User: The target is a DinB family protein from Bacillaceae.

Target sequence: MMDLIKEHIKTKITELDQRLTNVIIDLQDEDLNWRPNKESNSIANLAMHMSGHIHQRIGAGMMNETDHRDRDAEFSQELYVEKEEIIDTVHSSFSRFSQAVESLSEKDLLNTQILSGNRVQSNLEIILRCLEHYSEHLGQIIYIAKMKKDEQ

Starting minibinder: GFASAQDLRDYLYYTKFLREVFARARKRNGGKLPPKDEIDVFKRRARALLKDDDLFNDFMADVLS

In silico complex, binder last:
Amino acid sequence: MMDLIKEHIKTKITELDQRLTNVIIDLQDEDLNWRPNKESNSIANLAMHMSGHIHQRIGAGMMNETDHRDRDAEFSQELYVEKEEIIDTVHSSFSRFSQAVESLSEKDLLNTQILSGNRVQSNLEIILRCLEHYSEHLGQIIYIAKMKKDEQ
Amino acid sequence: GFASAQDLRDYLYYTKFLREVFARARKRNGGKLPPKDEIDVFKRRARALLKDDDLFNDFMADVLS
């Protein structure tokens, strides 16, 4: 049973990584850093955000790693990241997420954390909420990519 | 009822994940229920995600049917 739970989580992680790479690789640096308006995020903002979120929630939250996240930098209007760095960052972060899921024991997945607003969540719930959250950002990234495709 | 649209989305996402896992468990057991010890492991995971007693009990009754 635990093998199927972990395998299914890792399958979802790999699918997100592949779908993100497939969208990003077909765009130019300028398109990846383009913001639809000043209140919206670029694909680069969303990719750096997902990476920072993984390292904070999974790395720091579950693997006792140091939290180096700078959320303001992820959403900066001045952010400009080249395509190769975006792809490497996304792949590295999602690979780390998959490795963390593999290393967690049955007990580790049931352990709880107290989050902002006094929310109590198990590590399994946190992982599933991460997957849901990154699927939403993949949807946003796909929509931005279609906007640039129509311009061309 | 759900207190928010987010609570409903979470519930739908968690139950979809759990059903997909349980379907894989049935498949490796020839379409039959997994052994009781595997069901108990699954039930603890479902409980960690589905905190409302009625939603949890309804979900478990459905997947075991």
């Amino acid at each position: 049973m635990m093998d199927l739970i972990k395998e299914h989580i890792k399958t979802k992680i790999t699918e997100l990584d592949q779908r993100l790479t497939n969208v990003i690789i077909d765009l130019q640096d300028e398109d990846l850093n383009w913001r639809p308006n000043k209140e919206s995020n670029s694909i680069a903002n969303l990719a750096m955000h997902m990476s920072g979120h993984i390292h904070q929630r999974i790395g720091a939250g579950m693997m006792n790693e140091t939290d180096h996240r700078d959320r303001d930098a992820e959403f900066s209007q001045e952010l400009y990241v080249e395509k190769e760095e975006i792809i490497d960052t996304v792949h590295s972060s999602f690979s780390r997420f998959s490795q963390a899921v593999e290393s967690l024991s049955e007990k580790d997945l049931l352990n709880t954390q107290i989050l902002s607003g006094n929310r109590v969540q198990s590590n399994l719930e946190i992982i599933l909420r991460c997957l849901e959250h990154y699927s939403e950002h993949l949807g946003q990234i796909i929509y931005i990519a279609k906007m640039k495709k129509d311009e061309q | 009822g759900f207190a928010s649209a987010q609570d409903l989305r979470d519930y739908l996402y968690y139950t979809k994940f759990l059903r997909e896992v349980f379907a894989r468990a049935r498949k490796r057991n020839g379409g039959k229920l997994p052994p009781k010890d595997e069901i108990d492991v699954f039930k603890r995971r479902a409980r960690a995600l589905l905190k409302d007693d009625d939603l949890f009990n309804d979900f478990m009754a459905d997947v075991l049917s």

Structures and outcomes here are all computed predictions, with no lab measurement behind them.

How would binding shift with E20G/A48M? Binder E20 hydrogen-bonds to target H8 and pairs with K12, while binder A48 grazes target L110, S122 and E125.

Expert: It would probably weaken sharply, and no reliable complex emerges. Glycine gives up both polar links and may loosen the first helix, though the methionine could also be responsible.

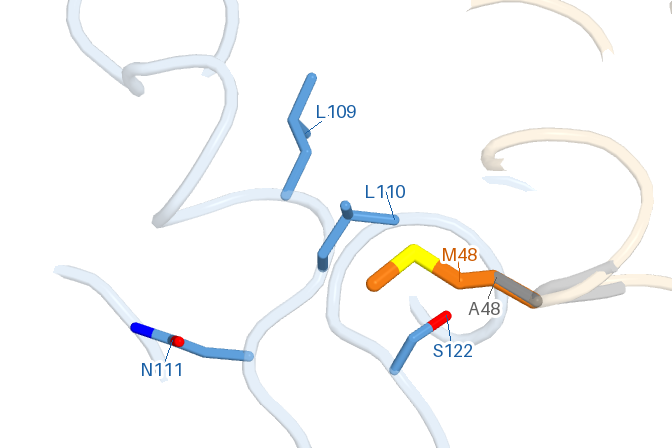
A48M overlaid on the earlier pose near target L109, L110, N111 and S122, with the old side chain gray, the new one orange and target residues blue. In every panel, a dashed line is a polar contact in that particular model; the discussion ignores those that don't recur across predictions.

User: Does V21I/L49W leave binding unchanged? Binder V21 rests on target L4, I5 and H8, and binder L49 on target L124, E125 and L128.

Expert: No, predicted binding drops steeply, with no dependable placement. Both changes enlarge already packed side chains, so crowding is plausible.

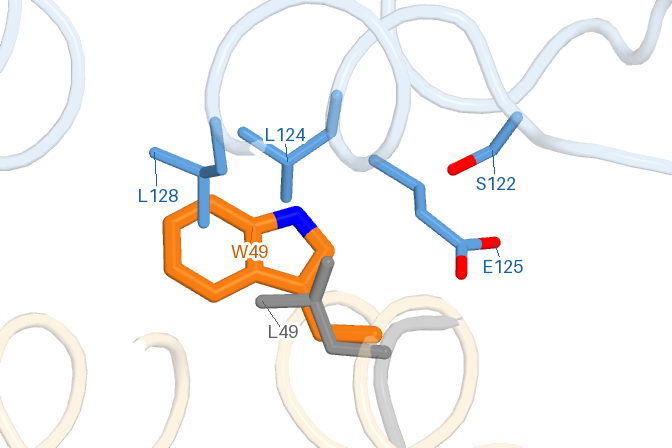
L49W overlaid on the earlier pose near target S122, L124, E125 and L128.

User: If V41I were made, would binding suffer? This valine in the binder's second helix touches target M1 and M2.

Expert: No, predicted binding improves, and this variant becomes the template. Isoleucine packs on target M1. Its extra carbon may fit that greasy surface better, but the contacts alone don't explain the gain.

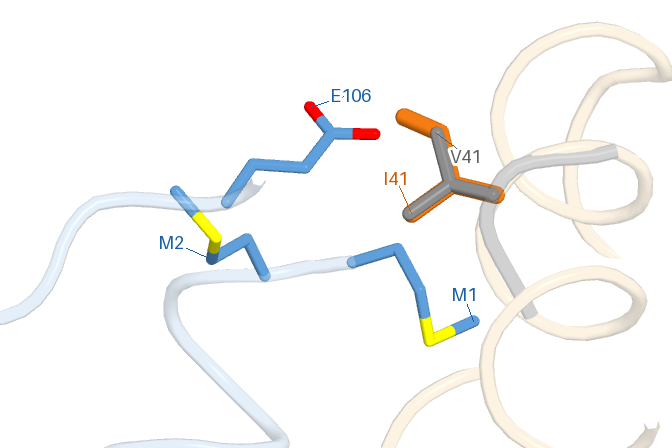
V41I beside target M1, M2 and E106.

User: What would R9Q/R28Q/L49S do to complex formation? Binder R9 skims target E132, binder R28 pairs with target D3 and touches L4, and binder L49 covers target L124, E125 and L128.

Expert: It is predicted to be strongly disfavoured, leaving no trustworthy pose. Two positive charges facing acidic residues vanish along with a hydrophobic contact, and any of these losses could matter.

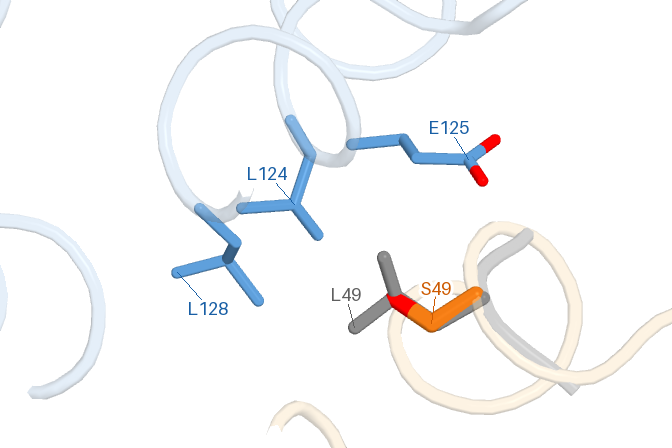
L49S overlaid on the earlier pose near target L124, E125 and L128.

User: How would binding shift with Y14K/R45I? Binder Y14 hydrogen-bonds to target E125 and touches L128 and R129. Binder R45 lies across target I5, L110 and L124 and pairs with E106.

Expert: It would probably strengthen, making this the template. K14 forms a salt bridge with target E125, despite the like charge of R129 nearby. I45 loses the pairing with target E106 but packs on M2, I5, L110 and L124, a nonpolar patch that may prefer an uncharged partner. Neither change can be credited alone.

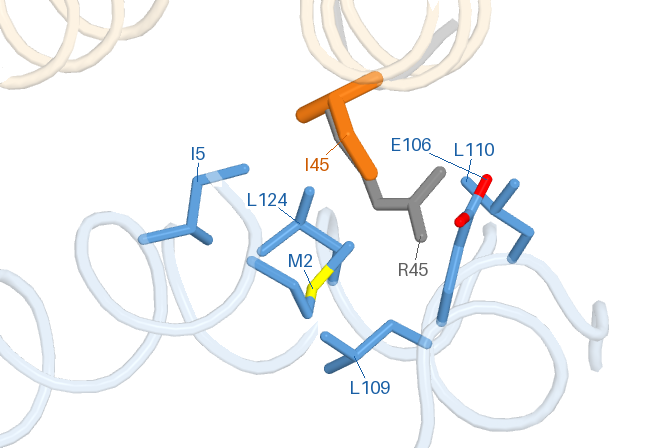
R45I among target M2, I5, E106, L109, L110 and L124.

User: Does R24Y/E38Q leave binding unchanged? Binder R24 touches target L4 and E7 and hydrogen-bonds to H8. Binder E38 hydrogen-bonds to the backbone of target M1, near the like-charged D3.

Expert: No, binding is predicted to fall. Q38 keeps the backbone bond, but Y24 only brushes target L4, so lost contact at binder position 24 is the likelier cause.

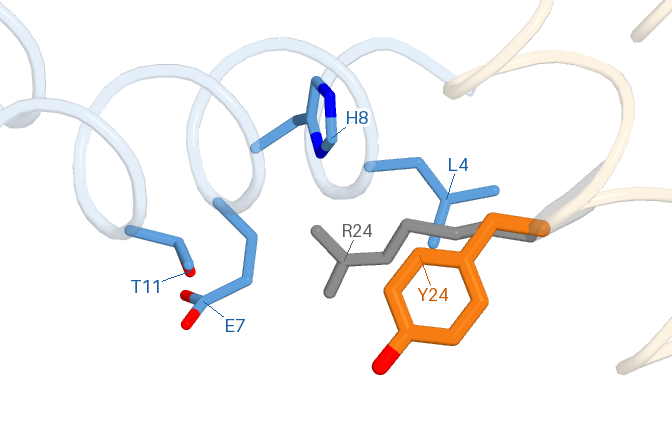
R24Y beside target L4, E7, H8 and T11.

User: Would binding suffer with A25L? Binder A25 hardly reaches target M1 and L4.

Expert: Yes, badly, according to the prediction. Leucine packs on both, but binder E38 loses its hydrogen bond and packing with target M1. The added bulk seems to displace a more useful contact.

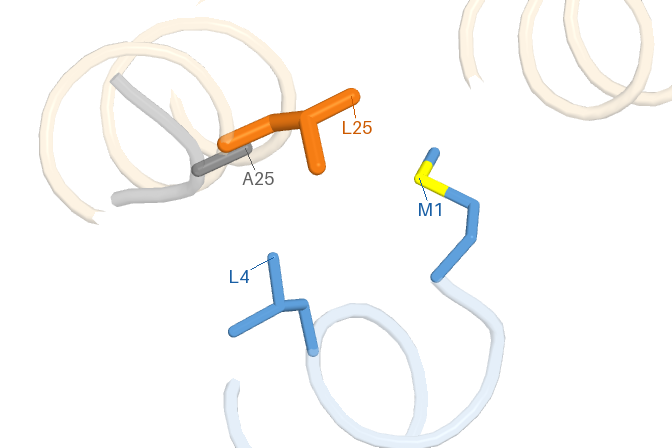
A25L beside target M1 and L4.

User: Predict the effect of I45V/A48L on complex formation. Binder I45 sits on target M2, I5, L110 and L124, and binder A48 grazes target L110.

Expert: It is predicted to be heavily disfavoured. L48 reaches target M2, L109, L110 and L124, and its backbone bonds to S122, but V45 is left skimming target I5. Filling this patch from position 48 apparently cannot replace filling it from 45.

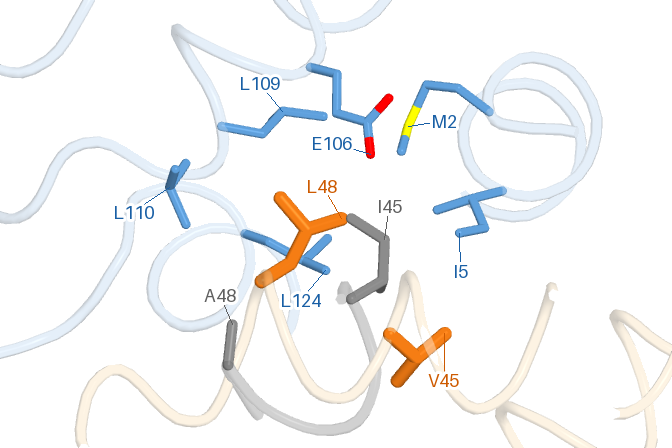
I45V and A48L among target M2, I5, E106, L109, L110 and L124.

User: How would binding shift with D10L/I45H/K51P? Binder D10 pairs with target R129 but lies near E132, and binder I45 fills the patch around target L110. Binder K51, in a loop, pairs with target E125 and bonds to the V120 backbone.

Expert: It would probably strengthen, and this becomes the template. L10 packs on target R129 and E132, H45 keeps the patch and adds target E106, and P51 makes no lasting contact. Relief of charge repulsion at 10 or a fuller fit at 45 could explain it, but neither is isolated.

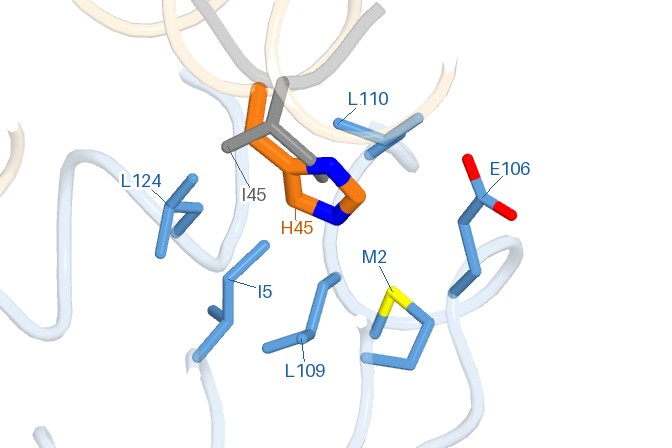
I45H among target M2, I5, E106, L109, L110 and L124.

User: Does E20R/V21R/L49Y leave binding unchanged? Binder E20 engages target H8 and K12, binder V21 target L4, I5 and H8, and binder L49 target L124, E125 and L128.

Expert: No, predicted binding plunges, and no credible complex forms. Arginines would face target K12 and a largely nonpolar surface, while tyrosine may crowd its site.

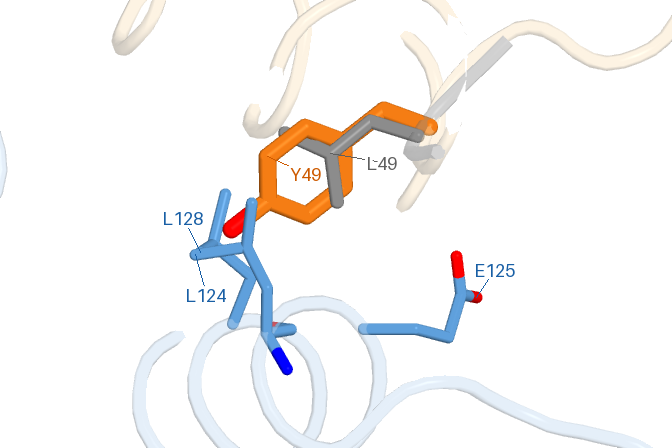
L49Y overlaid on the earlier pose near target L124, E125 and L128.

User: If I41F were made, would binding suffer? Binder I41 touches target M1 and M2.

Expert: Yes, it is expected to. The ring additionally reaches target I5 and E106, but binder E38 loses its bond to the target M1 backbone. As with A25L, bulk here seems to disturb the hold on the target's N-terminus.

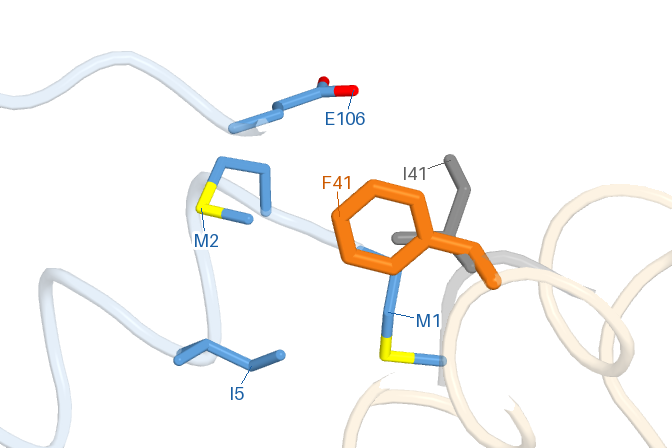
I41F beside target M1, M2, I5 and E106.

User: What would A48I do to complex formation? Binder A48 only skims target L110, S122 and E125.

Expert: It is predicted to be essentially unaffected, so the template stays. Isoleucine packs on target L110 and S122, while binder R9 loses a salt bridge with target E132, perhaps cancelling any gain.

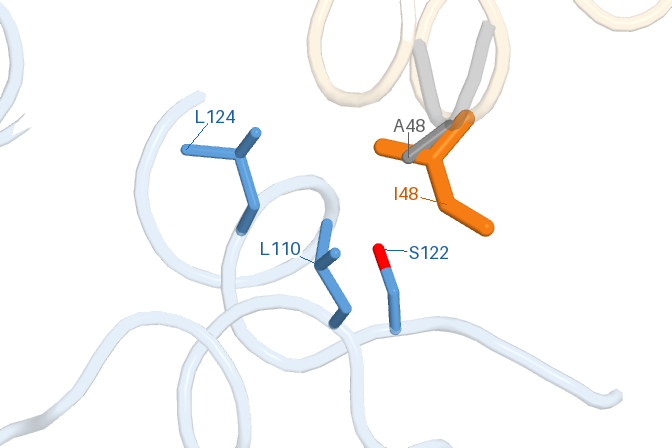
A48I beside target L110, S122 and L124.

User: How would binding shift with Y13I/V21A/I41M? Binder Y13 lies on target L131 and E132, binder V21 on target L4, I5 and H8, and binder I41 on target M1 and M2.

Expert: It would likely weaken greatly. M41 keeps both partners, but I13 loses target L131 and A21 scarcely reaches its neighbours. Thinner packing along the binder's first helix is the probable cause.

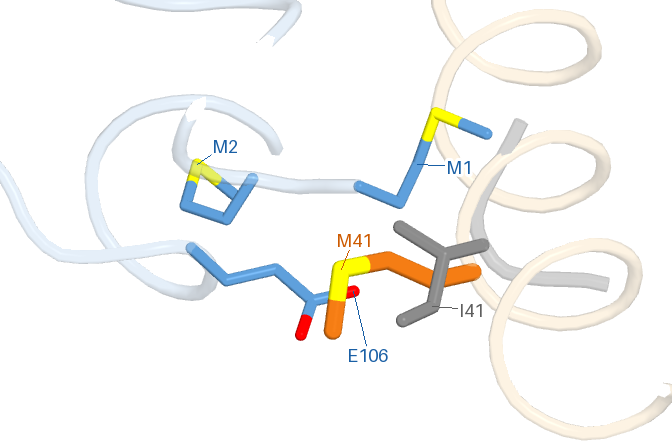
I41M beside target M1, M2 and E106.

User: Does L10I/R24Q/E38R leave binding unchanged? Binder L10 rests on target R129 and E132, binder R24 engages target L4 and H8, and binder E38 bonds to the target M1 backbone.

Expert: No, predicted binding falls a long way. I10 just brushes target R129, Q24 keeps only target L4, and R38 touches target M1 without the hydrogen bond. Binder R28 also loses its pairing with target D3, so several losses may add up.

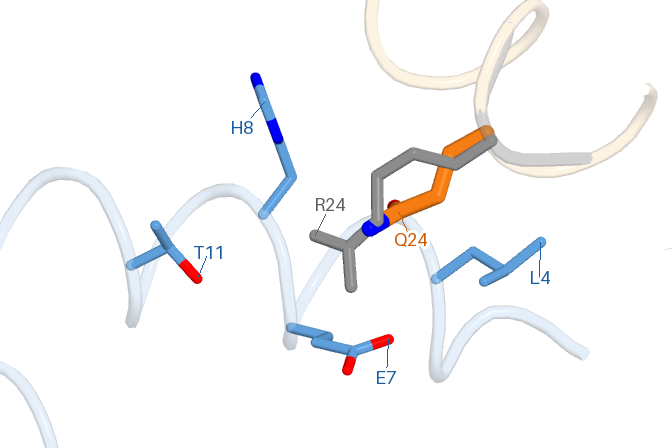
R24Q beside target L4, E7, H8 and T11.

User: Would binding suffer with R24L/H45N/L49K? Binder R24 meets target L4 and H8, binder H45 the patch around target L110, and binder L49 target L124, E125 and L128.

Expert: Yes, severely in the prediction, which finds no convincing pose. A small amide and a charged lysine probably suit the target's leucines poorly, though R24L may contribute.

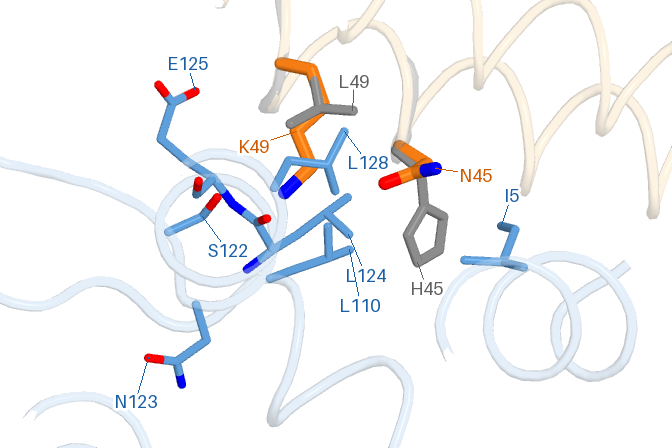
H45N and L49K overlaid on the earlier pose near target I5, L110, S122, N123, L124, E125 and L128.

User: Predict the effect of R24F/L49I on complex formation. Binder R24 touches target L4 and bonds to H8, and binder L49 covers target L124, E125 and L128.

Expert: It is predicted to stay about the same, and the template stands. F24 packs on target L4 and H8, and I49 keeps all of leucine's partners. Packing against the histidine can apparently substitute for hydrogen bonding to it.

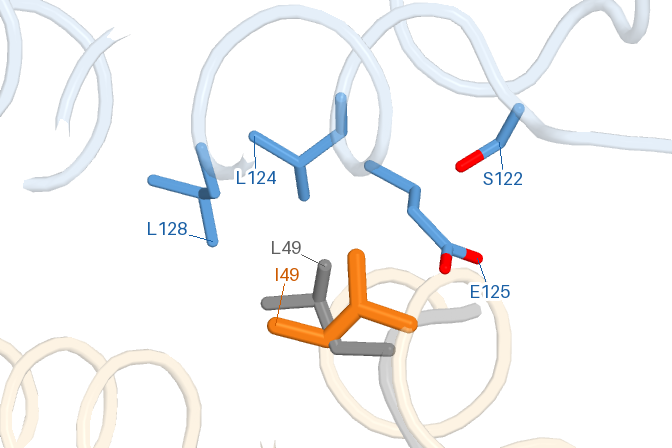
L49I beside target S122, L124, E125 and L128.

User: How would binding shift with F17Y/R24V/A48I? Binder F17 nestles against target H8, I9 and L128, binder R24 meets target L4 and H8, and binder A48 skims target L110, S122 and E125.

Expert: It would likely weaken a great deal. Y17 keeps the same partners, V24 loses target H8, and I48 packs on target L110 and S122. Since A48I alone is neutral, suspicion falls on the short valine or on tyrosine's hydroxyl in greasy surroundings.

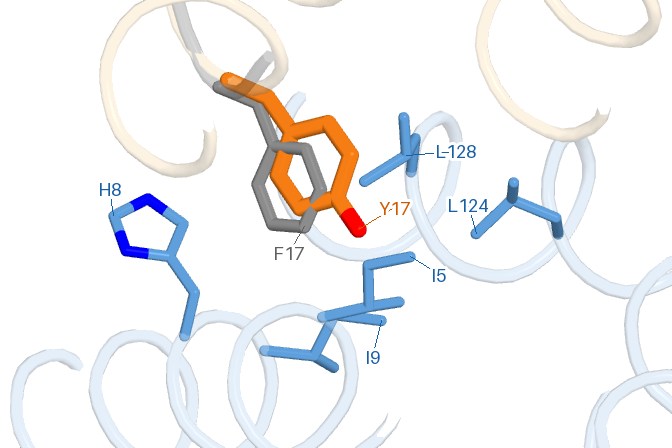
F17Y among target I5, H8, I9, L124 and L128.

User: Does R24M/R44K leave binding unchanged? Binder R24 engages target L4 and H8, and binder R44 pairs with target E106.

Expert: Yes, predicted binding barely moves, so the template stays. M24 packs on target L4 and H8, while K44 keeps the salt bridge and touches target L110. Both seem to preserve what matters, reach at 24 and charge at 44.

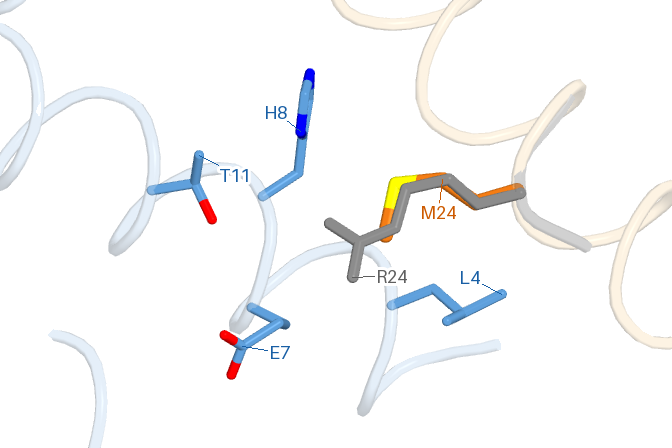
R24M beside target L4, E7, H8 and T11.

User: Would binding suffer with F17N/R44N/L49N? Binder F17 and L49 flank target L128, and binder R44 pairs with target E106.

Expert: Yes, the predicted loss is large, with no reliable complex. Short, neutral asparagines presumably replace neither the hydrophobic packing nor the salt bridge.

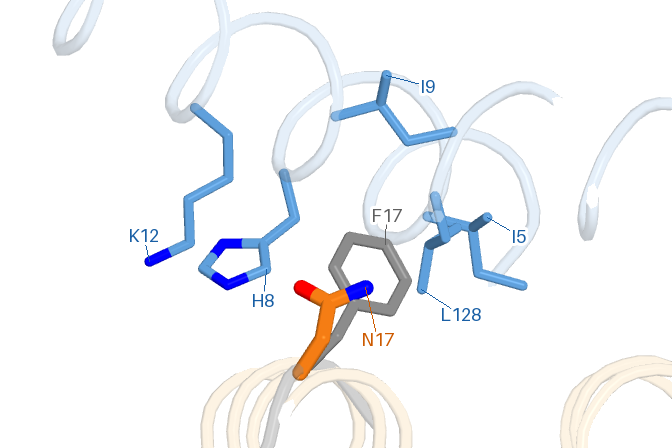
F17N overlaid on the earlier pose near target I5, H8, I9, K12 and L128.

User: Which design comes out best, and what does this target want?

Expert: The best carries D10L/Y14K/V41I/R45H/K51P. It is predicted to bind far better than the start, with a confidently modelled interface.

Its sequence: GFASAQDLRLYLYKTKFLREVFARARKRNGGKLPPKDEIDIFKRHARALLPDDDLFNDFMADVLS

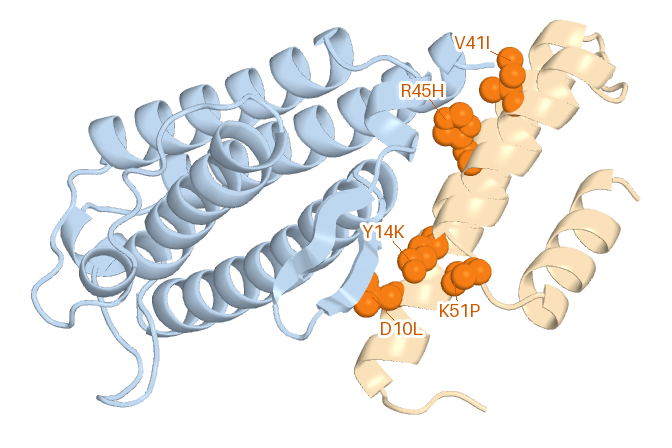
The whole final complex, with the target pale blue, the binder pale orange and side chains that differ from the start as orange spheres.

The predictions favor a well-fitted hydrophobic centre: binder F17 against target H8, I9 and L128, binder V21 against target L4 and I5, and leucine or isoleucine at binder 49 against target L124 and L128. Binder 45 suits histidine or isoleucine spanning target M2, I5, L110 and L124. Binder L10 and Y13 extend the packing toward target E132.

Around this centre, the favored design pairs binder R9 with target E132 and E136, K14 with target E125, E20 with target K12, R28 with target D3, and a basic residue at 44 with target E106. Binder 24 appears to need contact with both target L4 and H8, which arginine, phenylalanine and methionine provide. At target M1, the predictions favor binder I41, a small residue at 25 and a backbone hydrogen bond from 38.

The clearest thing to avoid is extra bulk at binder 25 or 41, which adds contacts yet lowers predicted binding. Polar or aromatic residues at 49 and smaller ones at 21 or 45 also look unfavourable, though that evidence comes only from combined changes.